# Side-chain requirements for a minibinder against a PIN-family toxin

The target was the putative PIN-family toxin component of a toxin-antitoxin system from an unclassified Candidatus Hydrogenedentes bacterium, possibly one domain of the full protein.

Target sequence: MFRVVIDTNIFFSAFLGGKPQKTVIRALRNDTLLISPALRSEILRVPAMISDKLGVLLFNEAGAYIEELLQHFQMVNVRRHIVLCRDPADDLLLCLAASGNADFIVTGDKDLLSLTSEELLRHGVRAKIIRPAEYLEIPHVS

The site was largely helical, with a nonpolar surface that included target F15, L16, I25, L28, I66 and L69, along with the polar R29, E68 and H72. The binder was a 78-residue minibinder that met this surface mainly through its second helix.

Starting binder sequence: HEMTIEEQIEETKQNMKDTKEGMKDARAARKDLRENPGNYSESTLKYALAFIEFALIVMSNYLVVLRKRLKELEEAAQ

Modelled complex:
Amino acid sequence: MFRVVIDTNIFFSAFLGGKPQKTVIRALRNDTLLISPALRSEILRVPAMISDKLGVLLFNEAGAYIEELLQHFQMVNVRRHIVLCRDPADDLLLCLAASGNADFIVTGDKDLLSLTSEELLRHGVRAKIIRPAEYLEIPHVS
Amino acid sequence: HEMTIEEQIEETKQNMKDTKEGMKDARAARKDLRENPGNYSESTLKYALAFIEFALIVMSNYLVVLRKRLKELEEAAQ
């Protein structure tokens, strides 16, 4: 049982299959998914991202499905202010991970993946930053 | 570098292949969850299955878009 933060782009990719999809399914089954108000707002935009980037016409209920899914996530009151990344959206993942005592951040973002554990610990982030493939290789103990 | 029509055809075909594989994987995950409800709460299983059903809808609709795009690209290549 792990405390896991999933990058919005992984969540978007998960609707198209592959390792991102397997990652979200495994996390929903086996782990605690963490969310903050900022990350919630990003994920709620995923149906619009799907429509804009893929040309898919989604049903009106798409937003409601995502809202229901996110009710399963553990909301974290973010009390940390971390400015470390070029993209402020990446900083919000670090703030959430620090505040929620996350074990993993699952992302494909090279800037996040390049951060050392020393840098992360200096900002109160114990989480390991890993790709979907690495998350799926972690032994699961029920 | 802008993609040629031939490169766009190949990209579209690859996206269709990946999407079909994703649908196959999603159906397998759905079957596994239904047959092995295991140590998970009803709520946890409900949300995992709901995610899979939504993903199948997205991928199915994306295949429709991709098929139309491939037809248009192949006609433009004539």
């Amino acid at each position: 049982m792990f405390r896991v933060v999933i990058d919005t782009n992984i969540f978007f990719s998960a609707f198209l299959g592959g390792k991102p999809q397997k990652t979200v399914i495994r996390a929903l089954r086996n782990d605690t998914l963490l969310i903050s108000p900022a990350l919630r707002s990003e994920i709620l935009r995923v149906p619009a991202m799907i429509s804009d980037k893929l040309g898919v016409l989604l049903f009106n209920e798409a937003g409601a499905y995502i809202e229901e899914l996110l009710q399963h996530f553990q909301m974290v009151n973010v009390r940390r202010h971390i400015v470390l990344c070029r993209d402020p959206a990446d900083d919000l993942l670090l703030c959430l991970a620090a505040s929620g005592n996350a074990d993993f951040i699952v992302t494909g973002d090279k800037d996040l993946l390049s951060l050392t554990s020393e840098e992360l610990l200096r900002h109160g982030v114990r989480a390991k930053i890993i790709r979907p493939a690495e998350y799926l290789e972690i032994p699961h103990v029920s | 570098h802008e993609m040629t029509i031939e490169e766009q055809i190949e990209e579209t075909k690859q996206n269709m292949k990946d999407t079909k594989e994703g649908m196959k994987d999603a159906r397998a995950a759905r079957k596994d969850l239904r047959e092995n409800p295991g140590n998970y709460s009803e709520s946890t299983l409900k949300y995992a299955l709901a995610f899979i059903e939504f993903a199948l809808i997205v991928m199915s609709n994306y295949l429709v878009v991709l098929r139309k795009r491939l037809k248009e690209l192949e006609e433009a290549a004539q």

All structures and binding effects described here came from computational prediction, and none was measured in a laboratory. Each mutant was made from, and compared with, the best binder up to that point, called the working design. Swaps always refer to binder residues.

## The far end of helix 2 and the flank along helix 1

The predicted outcome for S43->W, V58->W and Y62->F together was a large loss. Binder V58 had rested against target F15 and I50, binder Y62 against target L54 and V56, and binder S43 had only grazed target H72. The mutant could not be placed reliably on the target. Either tryptophan may have been too bulky, but the swaps were not tested separately.

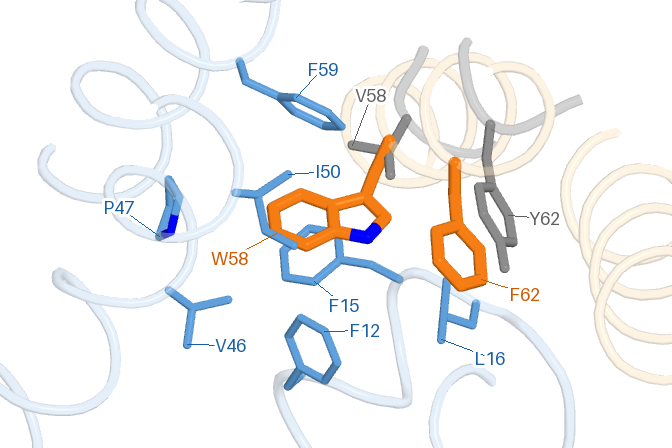
V58->W and Y62->F near target F15, L16 and I50, with old side chains in gray, new ones in orange and target residues in blue. Here and below, any dashes link polar atoms that lie close in one sampled model; the discussion ignores those that don't recur across predictions.

The combination of D25->G, N39->M and M59->I was modelled as affinity-reducing. Isoleucine kept the methionine's contact with target L16, and the other two positions hardly engaged the target. Elsewhere, binder D32 and L33 let go of target R29, and binder F51 traded target L28 for Q21. Glycine and β-branched isoleucine both suit helices less well than the residues they replaced, which may have contributed.

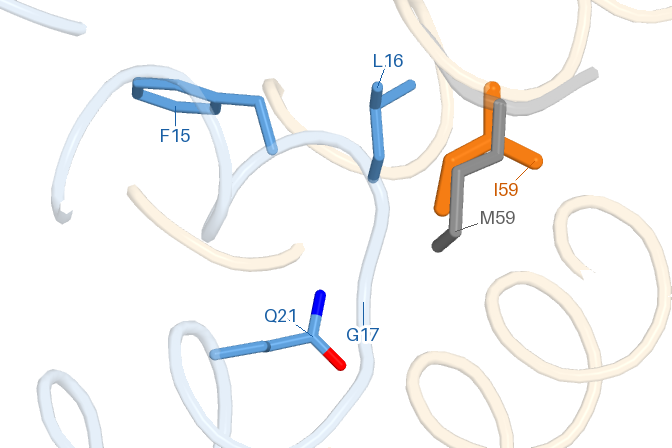
M59->I beside target F15, L16, G17 and Q21.

The swap D32->T left the predicted interaction with the target essentially alone. The aspartate in helix 1 had formed a salt bridge with target R29, whereas threonine made no lasting contact. The ion pair apparently contributed little, as is common where water competes for both charges.

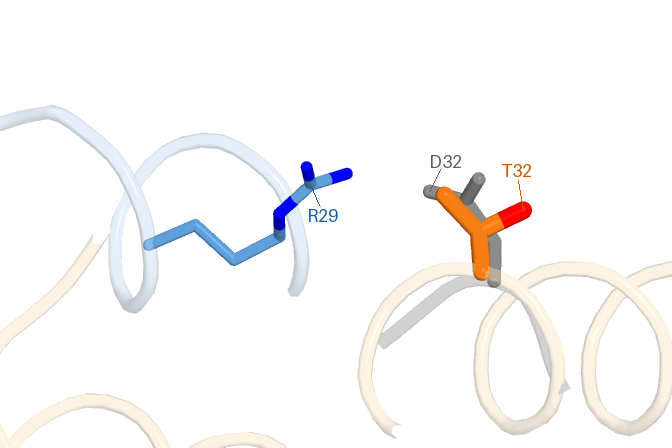
D32->T beside target R29.

Of the working design and the P37->A mutant, the better predicted binder was the mutant. Neither residue held a contact with the target, and the only addition was between binder A29 and target I25. Proline lacks the amide hydrogen used in helical hydrogen bonding, so alanine may have helped indirectly by steadying helix 1. The swap was carried forward.

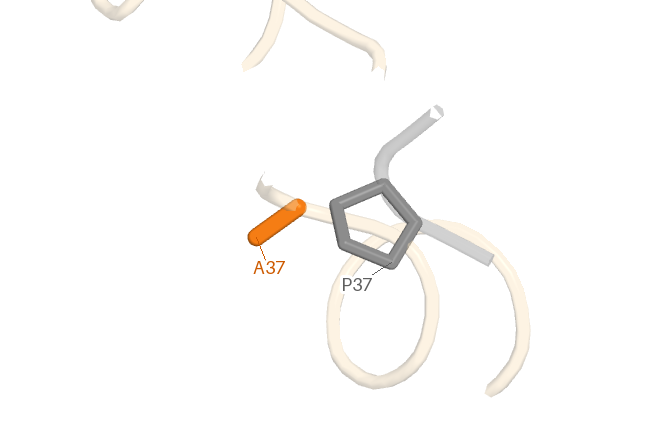
P37->A, with no target residue close enough to be drawn.

For Y62->R, the computed outcome was a wash. The tyrosine had by then lain against target L16, L54 and V56. Arginine reached only L16, and binder M59 lost its own contact with that residue. An aromatic ring therefore seemed dispensable at this end of helix 2.

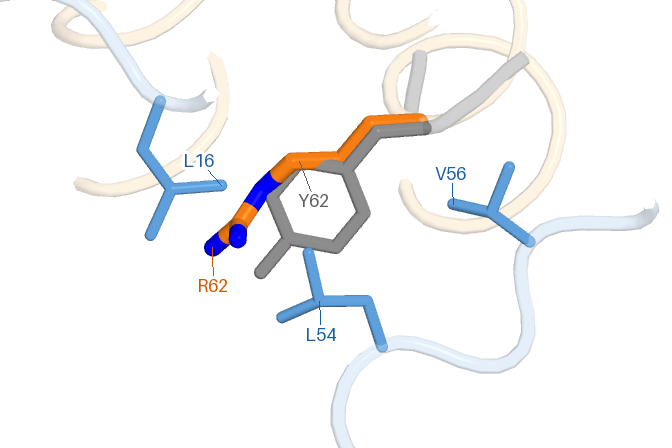
Y62->R beside target L16, L54 and V56.

## The face of helix 2 and its neighbours around target L28

A48->L was affinity-neutral in the model. Alanine had just brushed target L28, while leucine extended to target I25, L28 and R29. However, binder A29 lost target I25, and binder L33 and Y40 lost target R29. The larger side chain seemed to take over its neighbours' contacts with little net benefit.

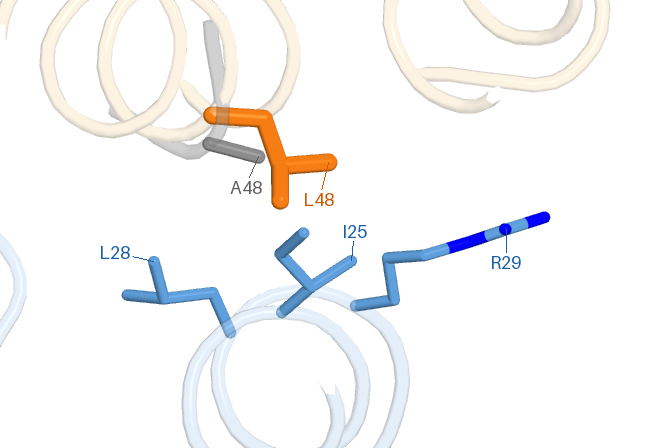
A48->L among target I25, L28 and R29.

Together, R34->K, Y47->R and M59->L were predicted to strengthen the interaction. Binder Y47 had leaned on target E68, L69, Q71 and H72. The arginine lay along target L28, L69 and H72 and hydrogen-bonded to the backbone of target L28, D31 and H72. Its long stem and guanidinium tip suit a nonpolar surface bordered by backbone carbonyls.

Binder L59 kept the contact with target L16, and position 34 remained off the interface. Binder K46 exchanged a salt bridge with target E68 for contact with H72, while binder A50 settled against target E68 and L69. The arginine was the likeliest source of the gain, although it was not tested alone. All three swaps entered the working design.

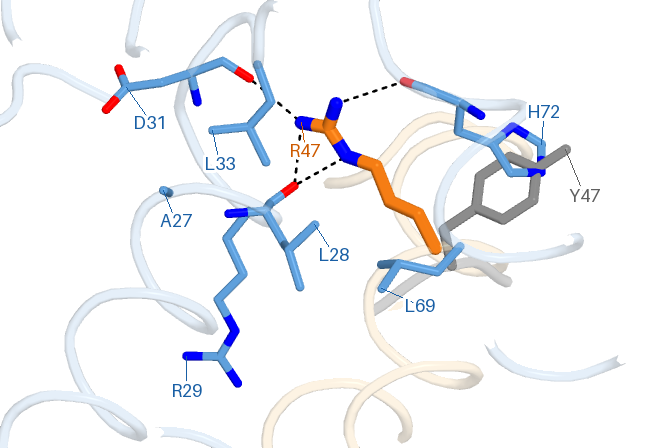
Y47->R among target L28, D31, L69 and H72.

Between the working design and the F51->K mutant, the predictions favoured the working design by a wide margin. The phenylalanine had occupied a pocket formed by target A14, F15, V24, I25 and L28, and with lysine no dependable complex emerged. The swap probably cost both the ring's packing and the penalty of bringing a charge into nonpolar surroundings.

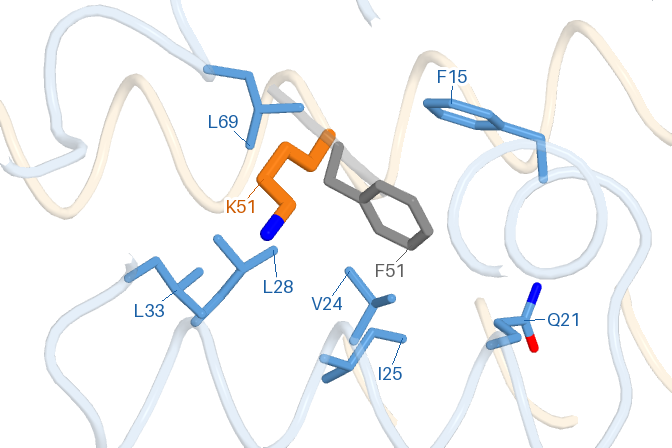
F51->K, laid onto the earlier design's pose, among target F15, V24, I25 and L28.

The modelled result of D25->N, L33->Y and Y40->I was neither gain nor loss. Binder Y33 kept the leucine's contact with target R29 and added hydrogen bonds to the backbone of target I25 and R29. In the binder's loop, I40 retained little of the tyrosine's contact with target R29, and binder I52 lost target I25. Position 25 stayed marginal. The gains and losses may simply have cancelled.

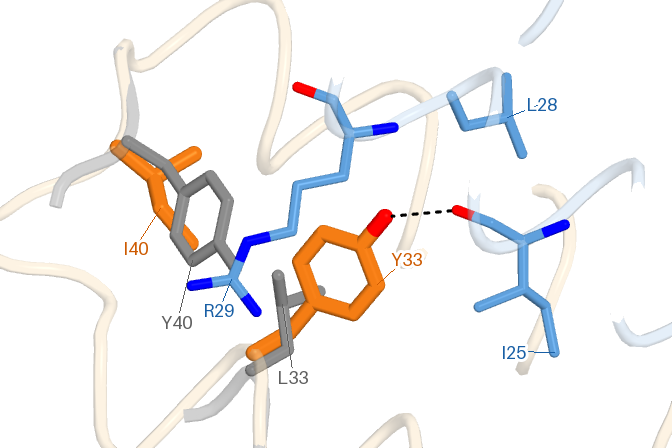
L33->Y and Y40->I near target I25, L28 and R29.

The mutant carrying G22->Q, R47->Q and N61->Y was predicted to be strongly affinity-reducing. It gave no trustworthy binding arrangement, and each swap had altered a hydrogen-bonding position. Binder G22 had bonded through its backbone to target Q21, binder R47 to the backbone of target L28, D31 and H72, and binder N61 to that of target L57. Glutamine is probably too short to reproduce the arginine's bonds, but crowding at either other position could also have been responsible.

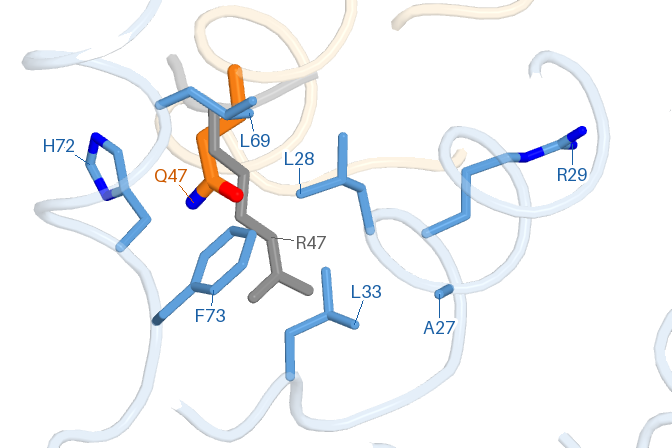
R47->Q near target L28, R29, L69 and H72.

## The surface around target F15 and its borders

A26->V, L33->Y and A55->F together greatly weakened the computed interaction. Binder A55 had sat against target F15, binder L33 against target R29, and binder A26 at the fringe of target Q21. The mutant's position on the target was left uncertain. Since Y33 had been tolerated in another combination, suspicion fell on the enlarged alanines, especially position 55, where a ring might not fit.

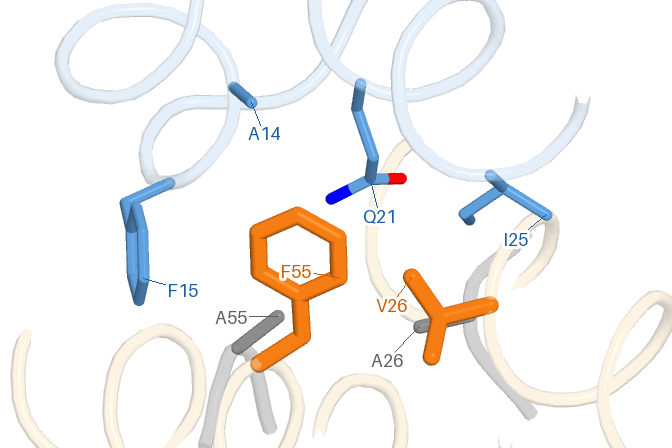
A55->F and A26->V near target A14, F15, Q21 and I25.

Set against the mutant with A29->Q, L33->I and F54->Y, the working design was the better predicted binder. Binder F54 had nestled among target F15, P47, L58, A62, Y65 and I66. Tyrosine lost P47, L58 and I66 and met target E61 instead, while binder Q29 and I33 both touched target I25. The whole binder shifted, losing hydrogen bonds from its G22 and S43. A hydroxyl poorly suited to the pocket was one plausible cause.

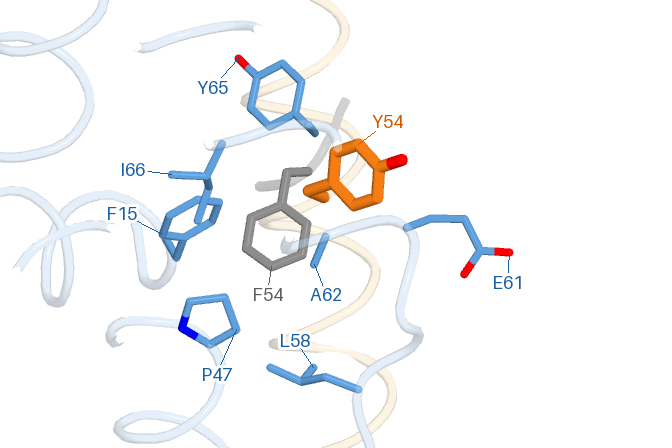
F54->Y among target F15, P47, E61, A62, Y65 and I66.

For K46->E, A48->V and F51->Y, the predicted outcome was a loss. Binder K46 had rested on target H72, whereas glutamate placed a negative charge near target E68. Binder Y51 kept the pocket contacts and hydrogen-bonded to the backbone of target A14, and binder V48 reached target L28 and R29. Yet binder R47 lost its bonds to the backbone of target D31 and H72. Charge repulsion and the loosened arginine may have outweighed the added contacts.

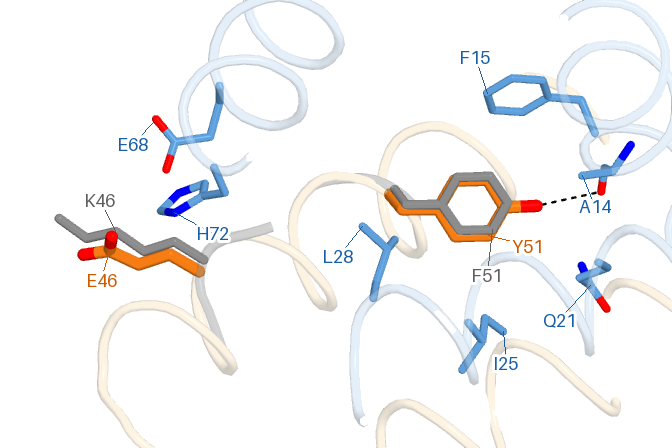
F51->Y and K46->E with target A14, F15, I25, L28, E68 and H72.

In the modelled complex, Y40->W, I57->E and L59->E sharply reduced affinity. Binder W40 stayed on target R29, and position 57 moved from target Y65 to F59. Binder E59 kept target L16, reached F15, and hydrogen-bonded to target Q21 and the backbone of G17. Both glutamates nevertheless put carboxylates against nonpolar groups, and the cost of shedding water probably exceeded what the new bonds returned. Binder R47 also lost its bond to target D31.

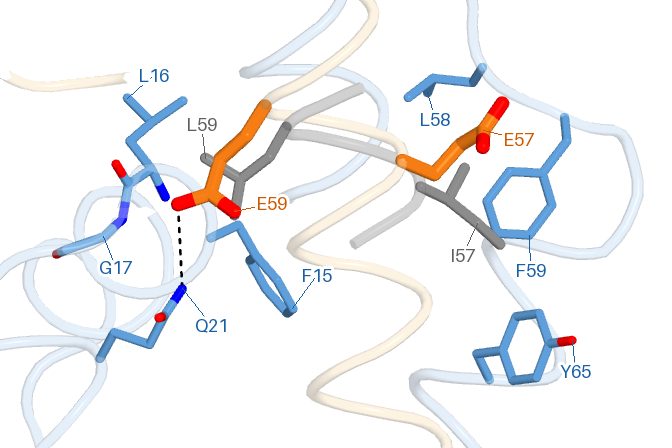
L59->E and I57->E near target F15, L16, G17, Q21, F59 and Y65.

Y40->F, S43->Y and A50->P were together expected to weaken the interaction severely. Binder F40 preserved the contact with target R29, and position 43 went from bonding with target H72 as serine to bonding with its backbone as tyrosine. Binder A50 had touched target E68 and L69, but proline kept only E68. A proline within helix 2 may have distorted it, consistent with binder R47, a turn away, losing target L69 and its bond to H72.

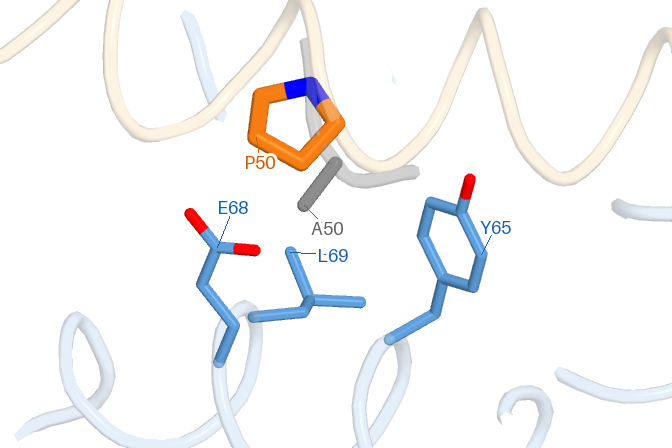
A50->P beside target Y65, E68 and L69.

Of the working design and the F54->W mutant, the far better predicted binder was the working design. Tryptophan kept the phenylalanine's contacts except with target L58, and binder N61 lost its hydrogen bond to the backbone of target L57. These modest changes did not explain so large an effect. Together with the tyrosine mutant, the result suggested a pocket closely matched to phenylalanine.

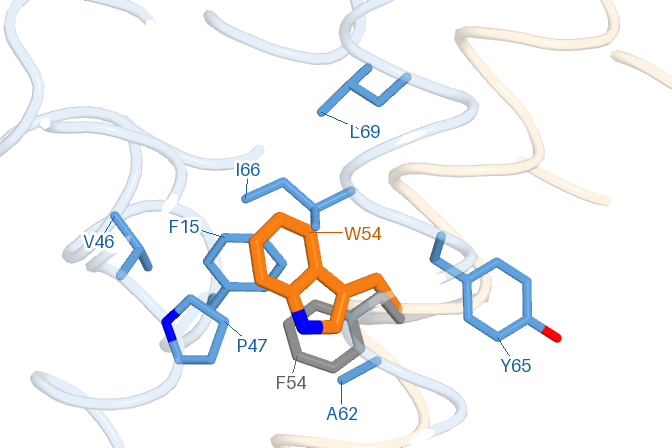
F54->W among target F15, P47, A62, Y65 and I66.

The computed outcome for D25->S, L33->T and F51->L was a large loss. Binder S25 and T33 made no sustained contact, so position 33 no longer met target R29. Binder L51 kept target F15 and V24 and engaged Q21, but gave up A14, I25 and L28. Leucine probably underfilled the pocket, although the accompanying swaps may have shared in the effect.

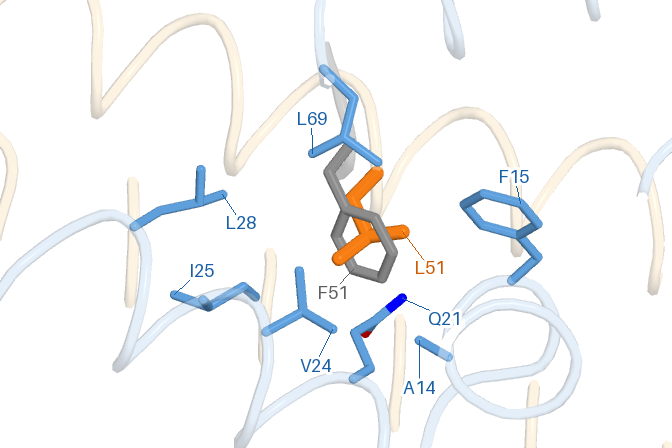
F51->L among target A14, F15, Q21, V24, I25 and L28.

## What the target asked of a binder

The best design overall carried R34->K, P37->A, Y47->R and M59->L. It was predicted to bind far better than the starting design, with a confidently modelled interface.

Final binder sequence: HEMTIEEQIEETKQNMKDTKEGMKDARAARKDLKENAGNYSESTLKRALAFIEFALIVLSNYLVVLRKRLKELEEAAQ

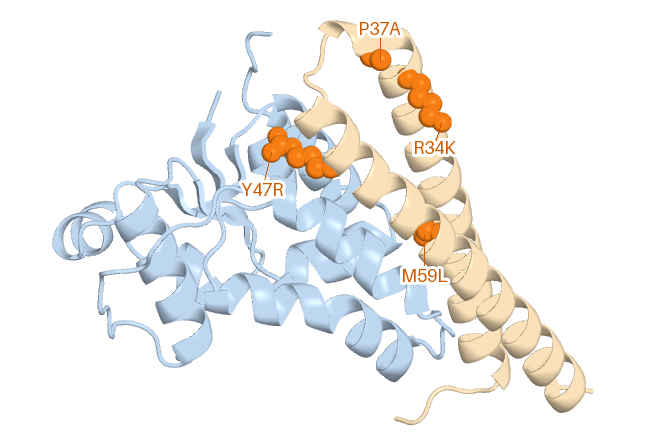
The final complex, with the target in pale blue, the binder in pale orange and side chains that differ from the start as orange spheres.

The predictions favoured phenylalanine at binder positions 51 and 54, filling the nonpolar pockets around target F15. Every mutant that replaced either was predicted to bind less well, with the clearest evidence coming from lysine at 51 and tryptophan at 54, each tested alone. They also favoured alanine over proline at binder position 37 and, with less certainty, arginine at 47 to reach the backbone of target L28, D31 and H72.

On the evidence of combined swaps, the preferred supporting residues were alanine at binder positions 50 and 55 and aliphatic side chains at 57, 58 and 59. Binder positions 32, 48 and 62 tolerated the swaps tried singly, though without predicted benefit. The predictions argued against proline within the helices, large rings at the small contact positions of helix 2, and carboxylates beside target E68 or against the nonpolar surface, even where these changes brought new hydrogen bonds.